The starting design was a helical minibinder of 94 residues, modelled against an aspartyl/asparaginyl/proline hydroxylase domain-containing protein.

Target sequence: MEARTKYKLPTHGELKHIDIDLDKLQAATDKLAAEYVDVKTANKMLCDNHMALSKSVYDNFMQINLTEFGGDKELKYTDSIKERLRRGEEKLYNKPNDKYIGSYFEEITSQFKCDKMRVRITKLDPGTDVPMHIDYDPTYATRVVIPVYTNPKVKNRFKVRGEEVETHLEAGKAYFFNTGFAHGVFNESDEPRIAFMFSLDGQDDITDIKL

Starting binder sequence: MNLLDEIDEILEDLEDVDEDNNYDFLDDISVFLDQFENNEELNDEELSKELKKYYKQAKKEVKKNGEISPEVKKELKSILKPIKKKVKKVLSKF

The two are predicted to dock like this:
């Protein structure tokens, strides 16, 4: 079966077959509280990620990589964007580190059939507005988002067919996220939003996600 | 993720935009335009104004006729190319 493009998938969907103990996930995440670095540093091997976010967003957007860059050399953007993405940054962040190996994070990702890429924890400080942007079509990589700490004032936004759609994601649930549509997240709360996220090399884990 | 990726995707999609994806194509342009207008390293009032002009015309044509005219597609392509060149130039400094 051929992979579904962004047009054949909803904006998001819960992956109900994934079993998560939220207390364990929060405890594992809390142990890494000192390991956050700014997202520009965490993503230093990504091609040209700087221009998607303003400096003020970068200052309030933190990340812990659980898989590191495993490639031999820096990617270049002289090829077509599709070819660069197929060879590129998601698939090459595939080297598990000490924070991931043997952790509860690995226990969660082991429930997914597809290869895992760019496994990470992200933190948005209070008031951070990640503006609308587009990442990869799901044919390249399938994003999974698992909120660890969130609240109803964390607004996940999509823009689809001229309409802005807002949704709230529940902590401890796994979600497919259609990054081929324009999307953003606004932490309008006074608490940090923390999410465990990764990409999958394929769509075998989202067969039940339908329009 | 990055602005170069977004504009490359828009340029590729422009070749294949049809009645099934034209609204989503327009959304991609509007998102890029917001990012381009508000980026401190890229701000270029002339290029932004011209892209916005043809974006508005394309949006009007889709609403009225269900498709973007060949003339507006040509103008969009014509303005997106120098915008891409500027994005590349700025990225080469970082």
């Amino acid at each position: 079966m051929e992979a579904r493009t962004k047009y054949k998938l909803p904006t998001h969907g819960e992956l109900k077959h994934i079993d998560i103990d939220l207390d364990k996930l929060q405890a594992a995440t809390d142990k890494l509280a000192a390991e956050y670095v700014d997202v520009k540093t965490a993503n230093k091997m990504l091609c040209d990620n700087h221009m998607a976010l303003s400096k003020s967003v970068y200052d309030n957007f933190m990340q812990i990589n659980l898989t590191e860059f495993g490639g031999d050399k820096e990617l270049k953007y002289t090829d077509s964007i599709k070819e660069r993405l197929r060879r590129g940054e998601e698939k090459l962040y595939n080297k598990p580190n000490d924070k991931y190996i043997g952790s509860y994070f690995e226990e969660i990702t082991s429930q997914f059939k597809c290869d895992k890429m760019r496994v990470r924890i992200t933190k948005l400080d209070p008031g951070t507005d990640v503006p609308m942007h587009i990442d990869y079509d799901p044919t390249y990589a399938t994003r999974v988002v698992i909120p660890v700490y969130t609240n109803p004032k964390v607004k996940n936004r999509f823009k689809v067919r001229g309409e802005e759609v807002e949704t709230h994601l529940e902590a401890g649930k796994a979600y497919f996220f259609n990054t081929g549509f324009a999307h953003g997240v606004f932490n309008e709360s006074d608490e940090p939003r923390i999410a465990f996220m990764f990409s999958l090399d394929g769509q075998d884990d989202i067969t039940d996600i339908k329009l | 993720m990055n602005l170069l990726d977004e504009i490359d995707e828009i340029l590729e999609d422009l070749e294949d935009v049809d009645e099934d994806n034209n609204y989503d194509f327009l959304d991609d342009i509007s998102v890029f335009l917001d990012q381009f207008e508000n980026n401190e390293e890229l701000n270029d009032e002339e290029l932004s104004k011209e892209l916005k002009k043809y974006y508005k015309q394309a949006k009007k044509e889709v609403k009225k006729n269900g498709e973007i005219s060949p003339e507006v597609k040509k103008e969009l392509k014509s303005i997106l190319k120098p915008i891409k060149k500027k994005v590349k130039k700025v990225l080469s400094k970082f």

All structures and binding outcomes described here came from computational prediction, not from experiment. The binder sat on the target mainly through helices 1 and 2. Helix 1 lay against target Tyr77, Ile81, Arg84 and Ile134, while helix 2 ran across target Tyr7, Met132 and Phe181. From helix 2, binder Asp27 hydrogen-bonded to the backbone of target Arg161 and Gly162.

The Y23L/D24T/N38R/F94A mutant was predicted to bind far more avidly than the starting design. Binder Leu23 still rested on target Arg161, and Thr24 preserved the contacts with target Tyr7, Phe181 and the Arg161 backbone. Binder Ala94 stayed beside target His50, Arg38 had no stable partner, and Glu12 and Asp13 gained salt bridges to target Arg4. A neutral threonine may suit its aromatic neighbours better than a carboxylate, but no change could be credited alone. This mutant became the current lead.

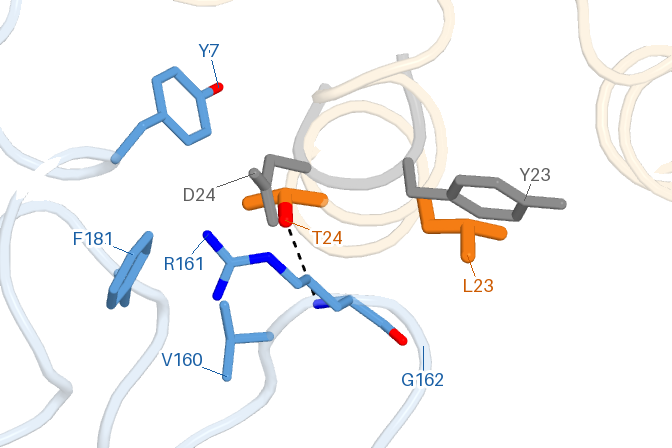
D24T and Y23L near target Tyr7, Arg161 and Phe181, with old side chains in gray, new ones in orange and target residues in blue. The close-ups each come from a single predicted structure, whose polar contacts are dashed; the text goes by what most predictions agree on, which may be fewer bonds.

The N2A/D28V mutant was modelled to associate less readily than the current lead. Binder position 2 touched the target only lightly in either form. Binder Val28 kept contact with target Ile134 but could not form the salt bridge to target Lys6, and the pose shifted. Losing that charge pair may have contributed.

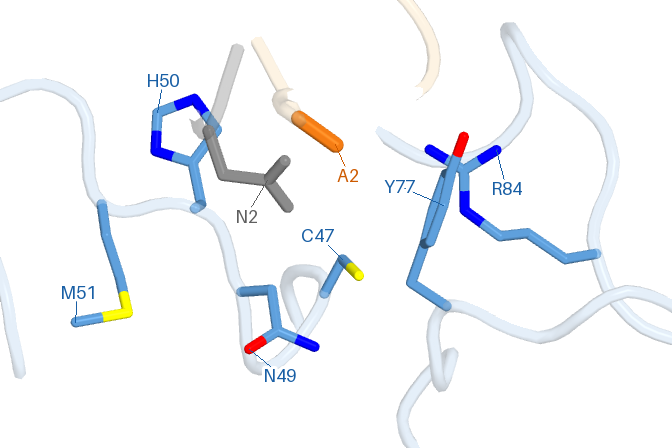
N2A near target Cys47, Met51, Tyr77 and Arg84.

For N2V/D13W/D27Y, predicted binding deteriorated sharply, and no reliable pose emerged. The changes removed binder Asp13's salt bridge to target Arg4 and Asp27's hydrogen bonds to the target loop. A small carboxylate is well suited to backbone NH groups, so a bulky ring at position 27 was a plausible cause.

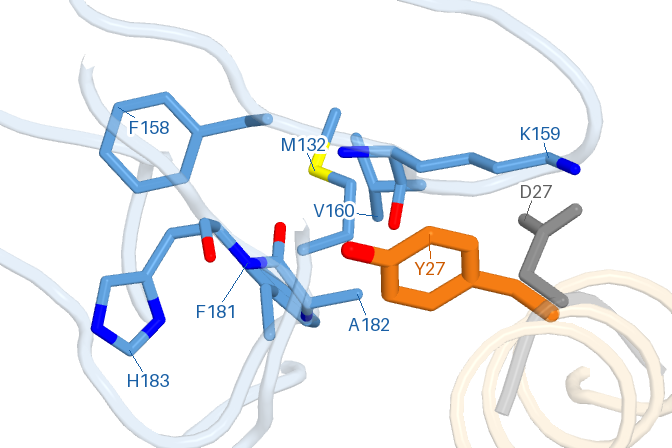
D27Y laid onto the current lead's pose, near target Met132, Lys159 and Val160.

The E12R/V31A/S92R mutant was expected to bind less avidly than the current lead. Reversing the charge at binder position 12 removed salt bridges to target Arg4 and Lys82, and binder Arg92 gave up the serine's contact with target Tyr77. Binder Ala31 still reached target Met132 but no longer Ala182. Any of these losses could have mattered.

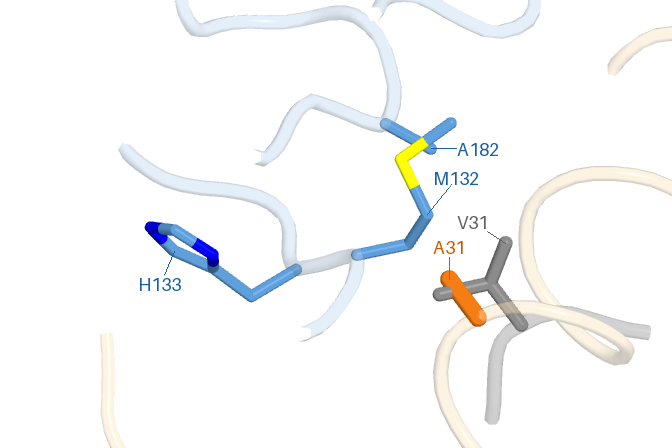
V31A near target Met132, His133 and Ala182.

The N2S/E9K/A94Q mutant was modelled to associate about as readily as the current lead. Binder Lys9 lost the glutamate's contacts with target Arg4 and Ile81, and binder Glu12 and Asp13 also let go of Arg4. Meanwhile, binder Ser2 met target Asp48 and His50, and Gln94 hydrogen-bonded to target Asn49. Either gains offset losses or the Arg4 bridges were worth little. The changes were not retained.

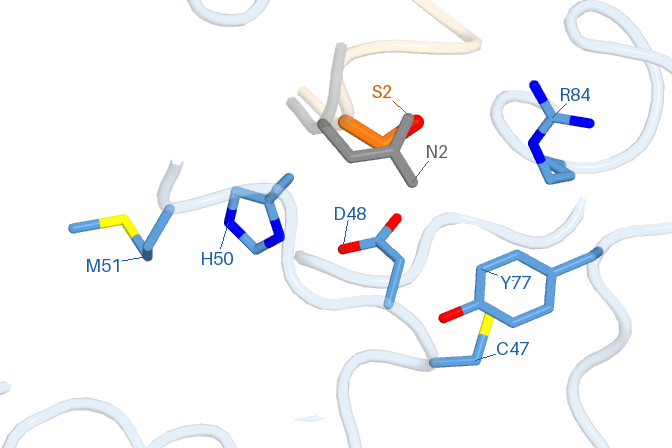
N2S near target Asp48, His50 and Met51.

With M1W/D5W, predicted binding held roughly steady. Binder Trp1 moved toward target Met51, Leu53 and His133 while keeping the backbone hydrogen bond to target Asp135. Binder Trp5 traded a salt bridge to target Arg84 for contact with target Leu85, Tyr136 and Tyr140. This end of the binder apparently had room for large rings but drew no net benefit, and the current lead stayed.

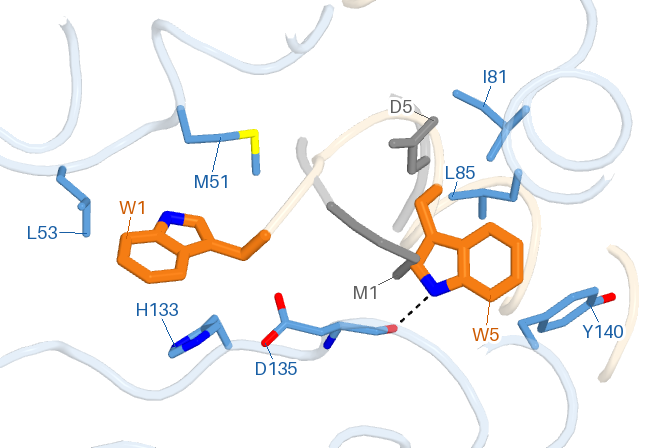
M1W and D5W near target Met51, Ile81, Leu85 and Asp135.

The L23Y/V31N mutant was predicted to bind far less avidly than the current lead and could not be placed with confidence. Tyrosine at binder position 23 had been accommodated in the starting design, which cast more suspicion on Asn31. Its polar amide would probably be a poor substitute for valine against the nonpolar target Met132 and Ala182.

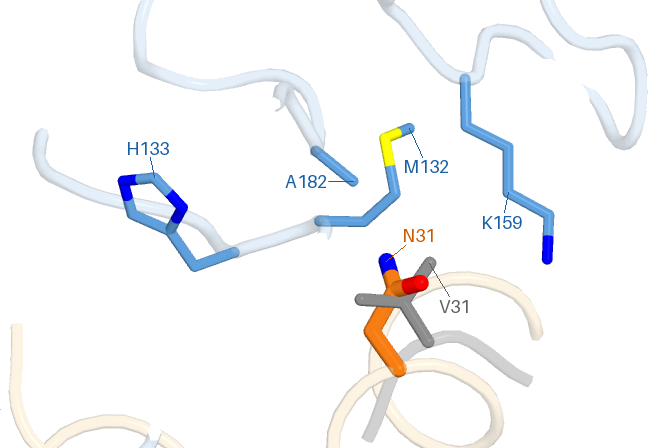
V31N near target Met132, Lys159 and Ala182.

The L3N/D27W/L91F mutant was modelled to associate far less readily, also without a dependable pose. In the current lead, binder Leu3 touched target Ala52 and Leu91 touched target Tyr77. Those changes may have mattered, but an aromatic replacement for binder Asp27 had again coincided with loss of the pose.

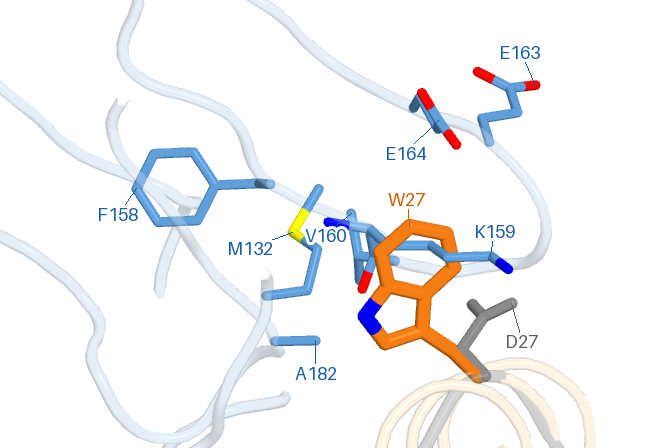
D27W laid onto the current lead's pose, near target Lys159, Val160 and Glu163.

For E6Q/L23V, predicted binding declined. Binder Gln6 only grazed target Ile134, where the glutamate had nestled. Binder Val23 remained on target Arg161, although Leu91 lost target Tyr77. The shorter, branched valine may cover the arginine less well and is less favourable in a helix, but the contacts did not settle the cause.

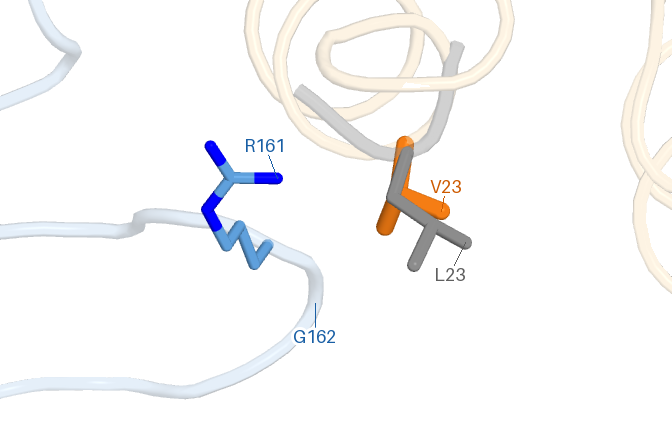
L23V near target Arg161 and Gly162.

The E6A/E12D/Q35P/R38F mutant was expected to bind less avidly than the current lead. Binder Ala6 scarcely reached target Ile134, and Asp12 kept the bridge to target Lys82 but not to Arg4. Binder Pro35 lost contact with target His133 and may have distorted helix 2. A new contact between binder Phe38 and target Ala52 evidently did not compensate.

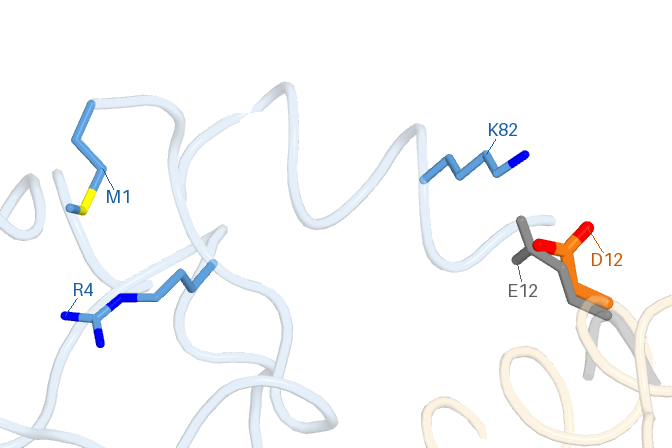
E12D near target Met1, Arg4 and Lys82.

The V31A/D34E mutant was modelled to associate more readily and became the current lead. Binder Asp34 had made no lasting contact, whereas the longer Glu34 reached target Pro131 and Met132, despite the like charge of nearby target Asp129. Binder Ala31 stayed on target Met132, and Gln35 regained a hydrogen bond to that residue's backbone. Helix 2 may have seated better, even though helix 1 lost its bridges to target Arg4. The result also suggested that the arginines, more than V31A, had hurt E12R/V31A/S92R.

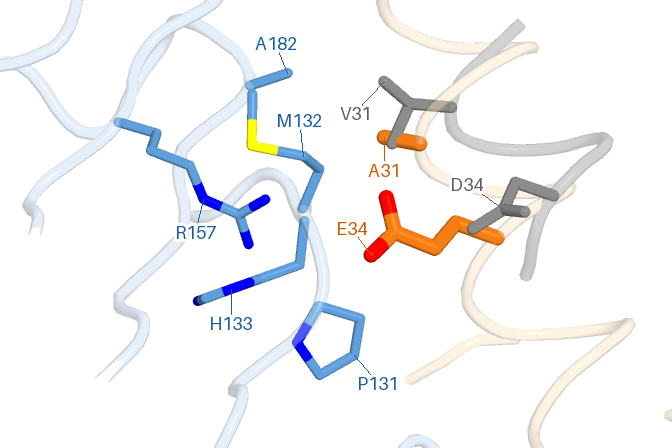
V31A and D34E near target Pro131, Met132 and Ala182.

With E6D/N21S/L23F/L42T, predicted binding fell steeply. Binder Asp6 gained a hydrogen bond to the backbone of target Ile134, Phe23 stayed on target Arg161, and neither Ser21 nor Thr42 held a contact. Binder Thr24 lost target Phe181, and Glu9 lost target Ile81. These modest differences did not explain so large a drop.

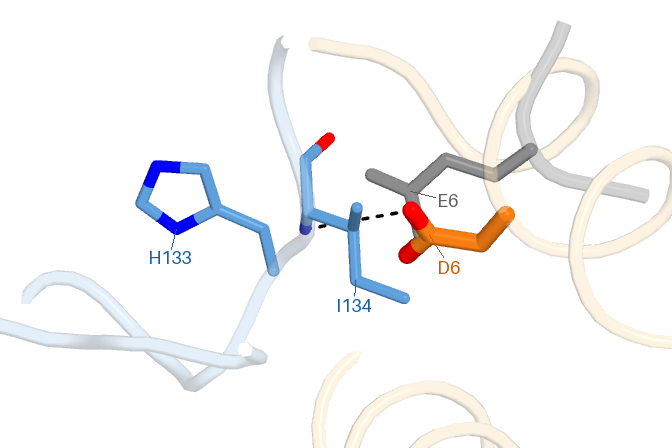
E6D near target His133 and Ile134.

The R38N/S92E/A94L mutant was predicted to bind far less avidly than the current lead. By this stage, binder Arg38 lay against target Pro131 and engaged target Asp129 through both a salt bridge and a backbone hydrogen bond. The short, neutral Asn38 did none of this, which probably contributed. Binder Glu92 also lost target Tyr77, while Leu94 picked up target Met51.

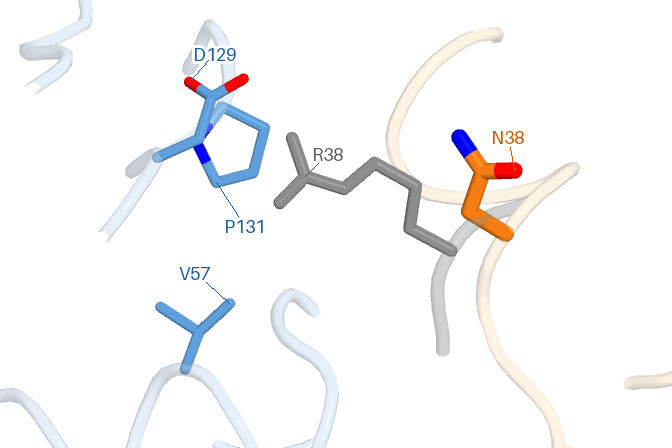
R38N near target Val57, Asp129 and Pro131.

The E6Q/E9Y mutant was modelled to associate more readily and was adopted as the current lead. Binder Gln6 settled against target Ile134 and hydrogen-bonded to its backbone, where the glutamate had made only glancing contact. Binder Tyr9 exchanged target Ile81 for Leu85 and Arg4, hydrogen-bonding to the latter. Neutral side chains may suit this partly hydrophobic surface. Because E6Q had also appeared in a poorer mutant, any benefit from it seemed to depend on context.

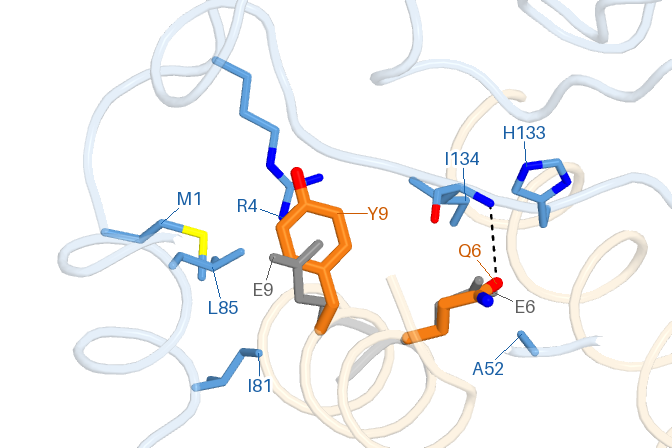
E9Y and E6Q near target Arg4, Leu85 and Ile134.

For E12D/D27L/S30D/Q35L, predicted binding deteriorated severely, leaving no credible pose. Leucine could not reproduce the side-chain hydrogen bonds of binder Asp27 or Gln35 to the target backbone, and S30D altered the binder's hydrogen-bond partner for target Lys159. Because leucine is much smaller than the rings tried at position 27, polarity there may matter as well as size.

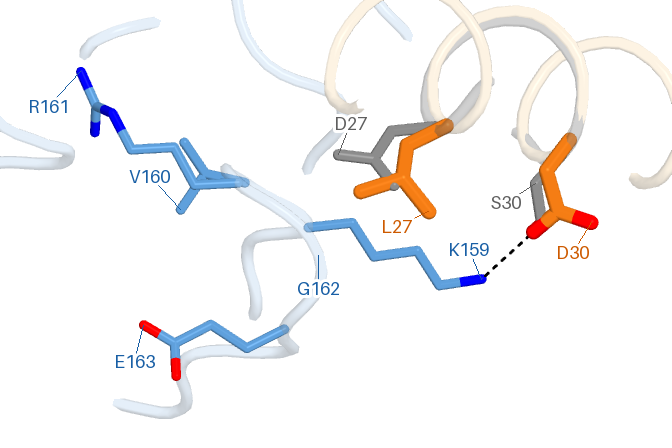
D27L and S30D near target Lys159, Arg161 and Gly162.

The Q6M/A94Y mutant was expected to bind far less avidly than the current lead. Binder Met6 lay against target His133 and Ile134 but lacked the glutamine's hydrogen bond, and Tyr94 left target His50. Binder Leu3 lost target Ala52, and Arg38 lost its hydrogen bond to target Asp129. Extra hydrophobic contact around target Met51 apparently could not make up for these losses.

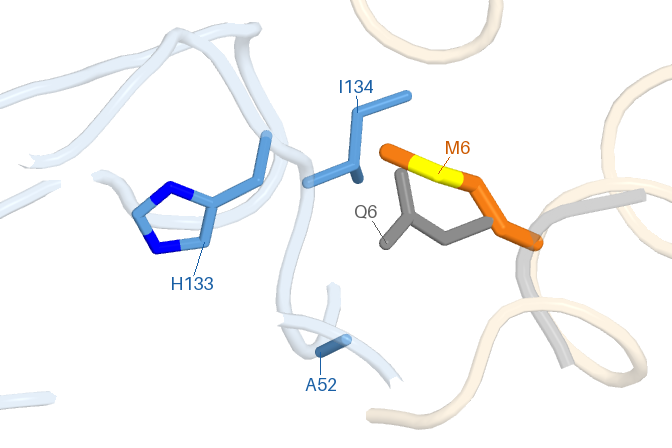
Q6M near target Ala52, His133 and Ile134.

The D13E/N21T/D28E mutant was modelled to associate more readily and became the current lead. Binder Glu28 formed a salt bridge to target Lys6, which the shorter aspartate had ceased to make, and kept contact with target Ile134. Binder Thr21 sat more firmly on target Tyr7. These gains presumably outweighed the release of target Arg4 by binder positions 9 and 13, and of target Lys159 by binder Ser30.

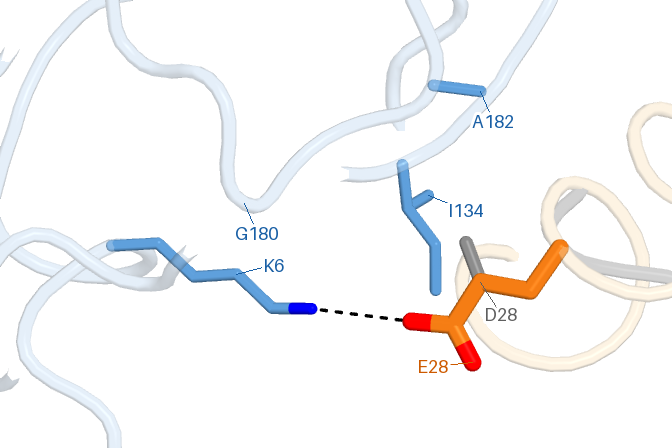
D28E near target Lys6, Ile134 and Ala182.

That mutant was the best design overall, with a confidently modelled interface and predicted binding far better than at the start. It carried E6Q, E9Y, D13E, N21T, Y23L, D24T, D28E, V31A, D34E, N38R and F94A.

Final binder sequence: MNLLDQIDYILEELEDVDEDTNLTFLDEISAFLEQFERNEELNDEELSKELKKYYKQAKKEVKKNGEISPEVKKELKSILKPIKKKVKKVLSKA

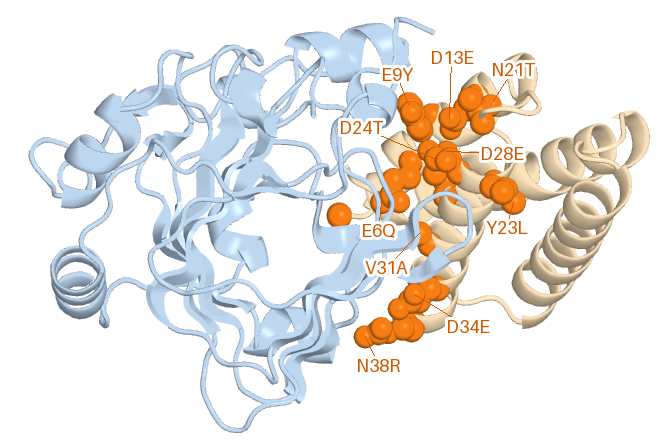
The whole final complex, with the target in pale blue, the binder in pale orange and side chains that differ from the start as orange spheres.

Although changes were never tested singly, the predictions favoured an interface carried largely by binder helix 2. They favoured Asp27 against the backbone of target Arg161 and Gly162, Leu23 on target Arg161, and threonines at binder positions 21 and 24 by target Tyr7. Further along, they favoured an acid at binder position 28 for target Lys6 and a small nonpolar residue at 31 against target Met132. The long side chains of binder Glu34, Gln35 and Arg38 covered the target stretch from Asp129 to His133, supplying hydrogen bonds and a complementary charge.

On binder helix 1, the predictions favoured Gln6 and Tyr9, both finally beside target Ile134, whereas salt bridges to target Arg4 appeared dispensable. They disfavoured mutants with a hydrophobic or aromatic residue at binder position 27, valine at 28, asparagine at 31, proline or leucine at 35, or a replacement for Arg38. Added hydrophobic bulk at either end of the binder brought no predicted gain.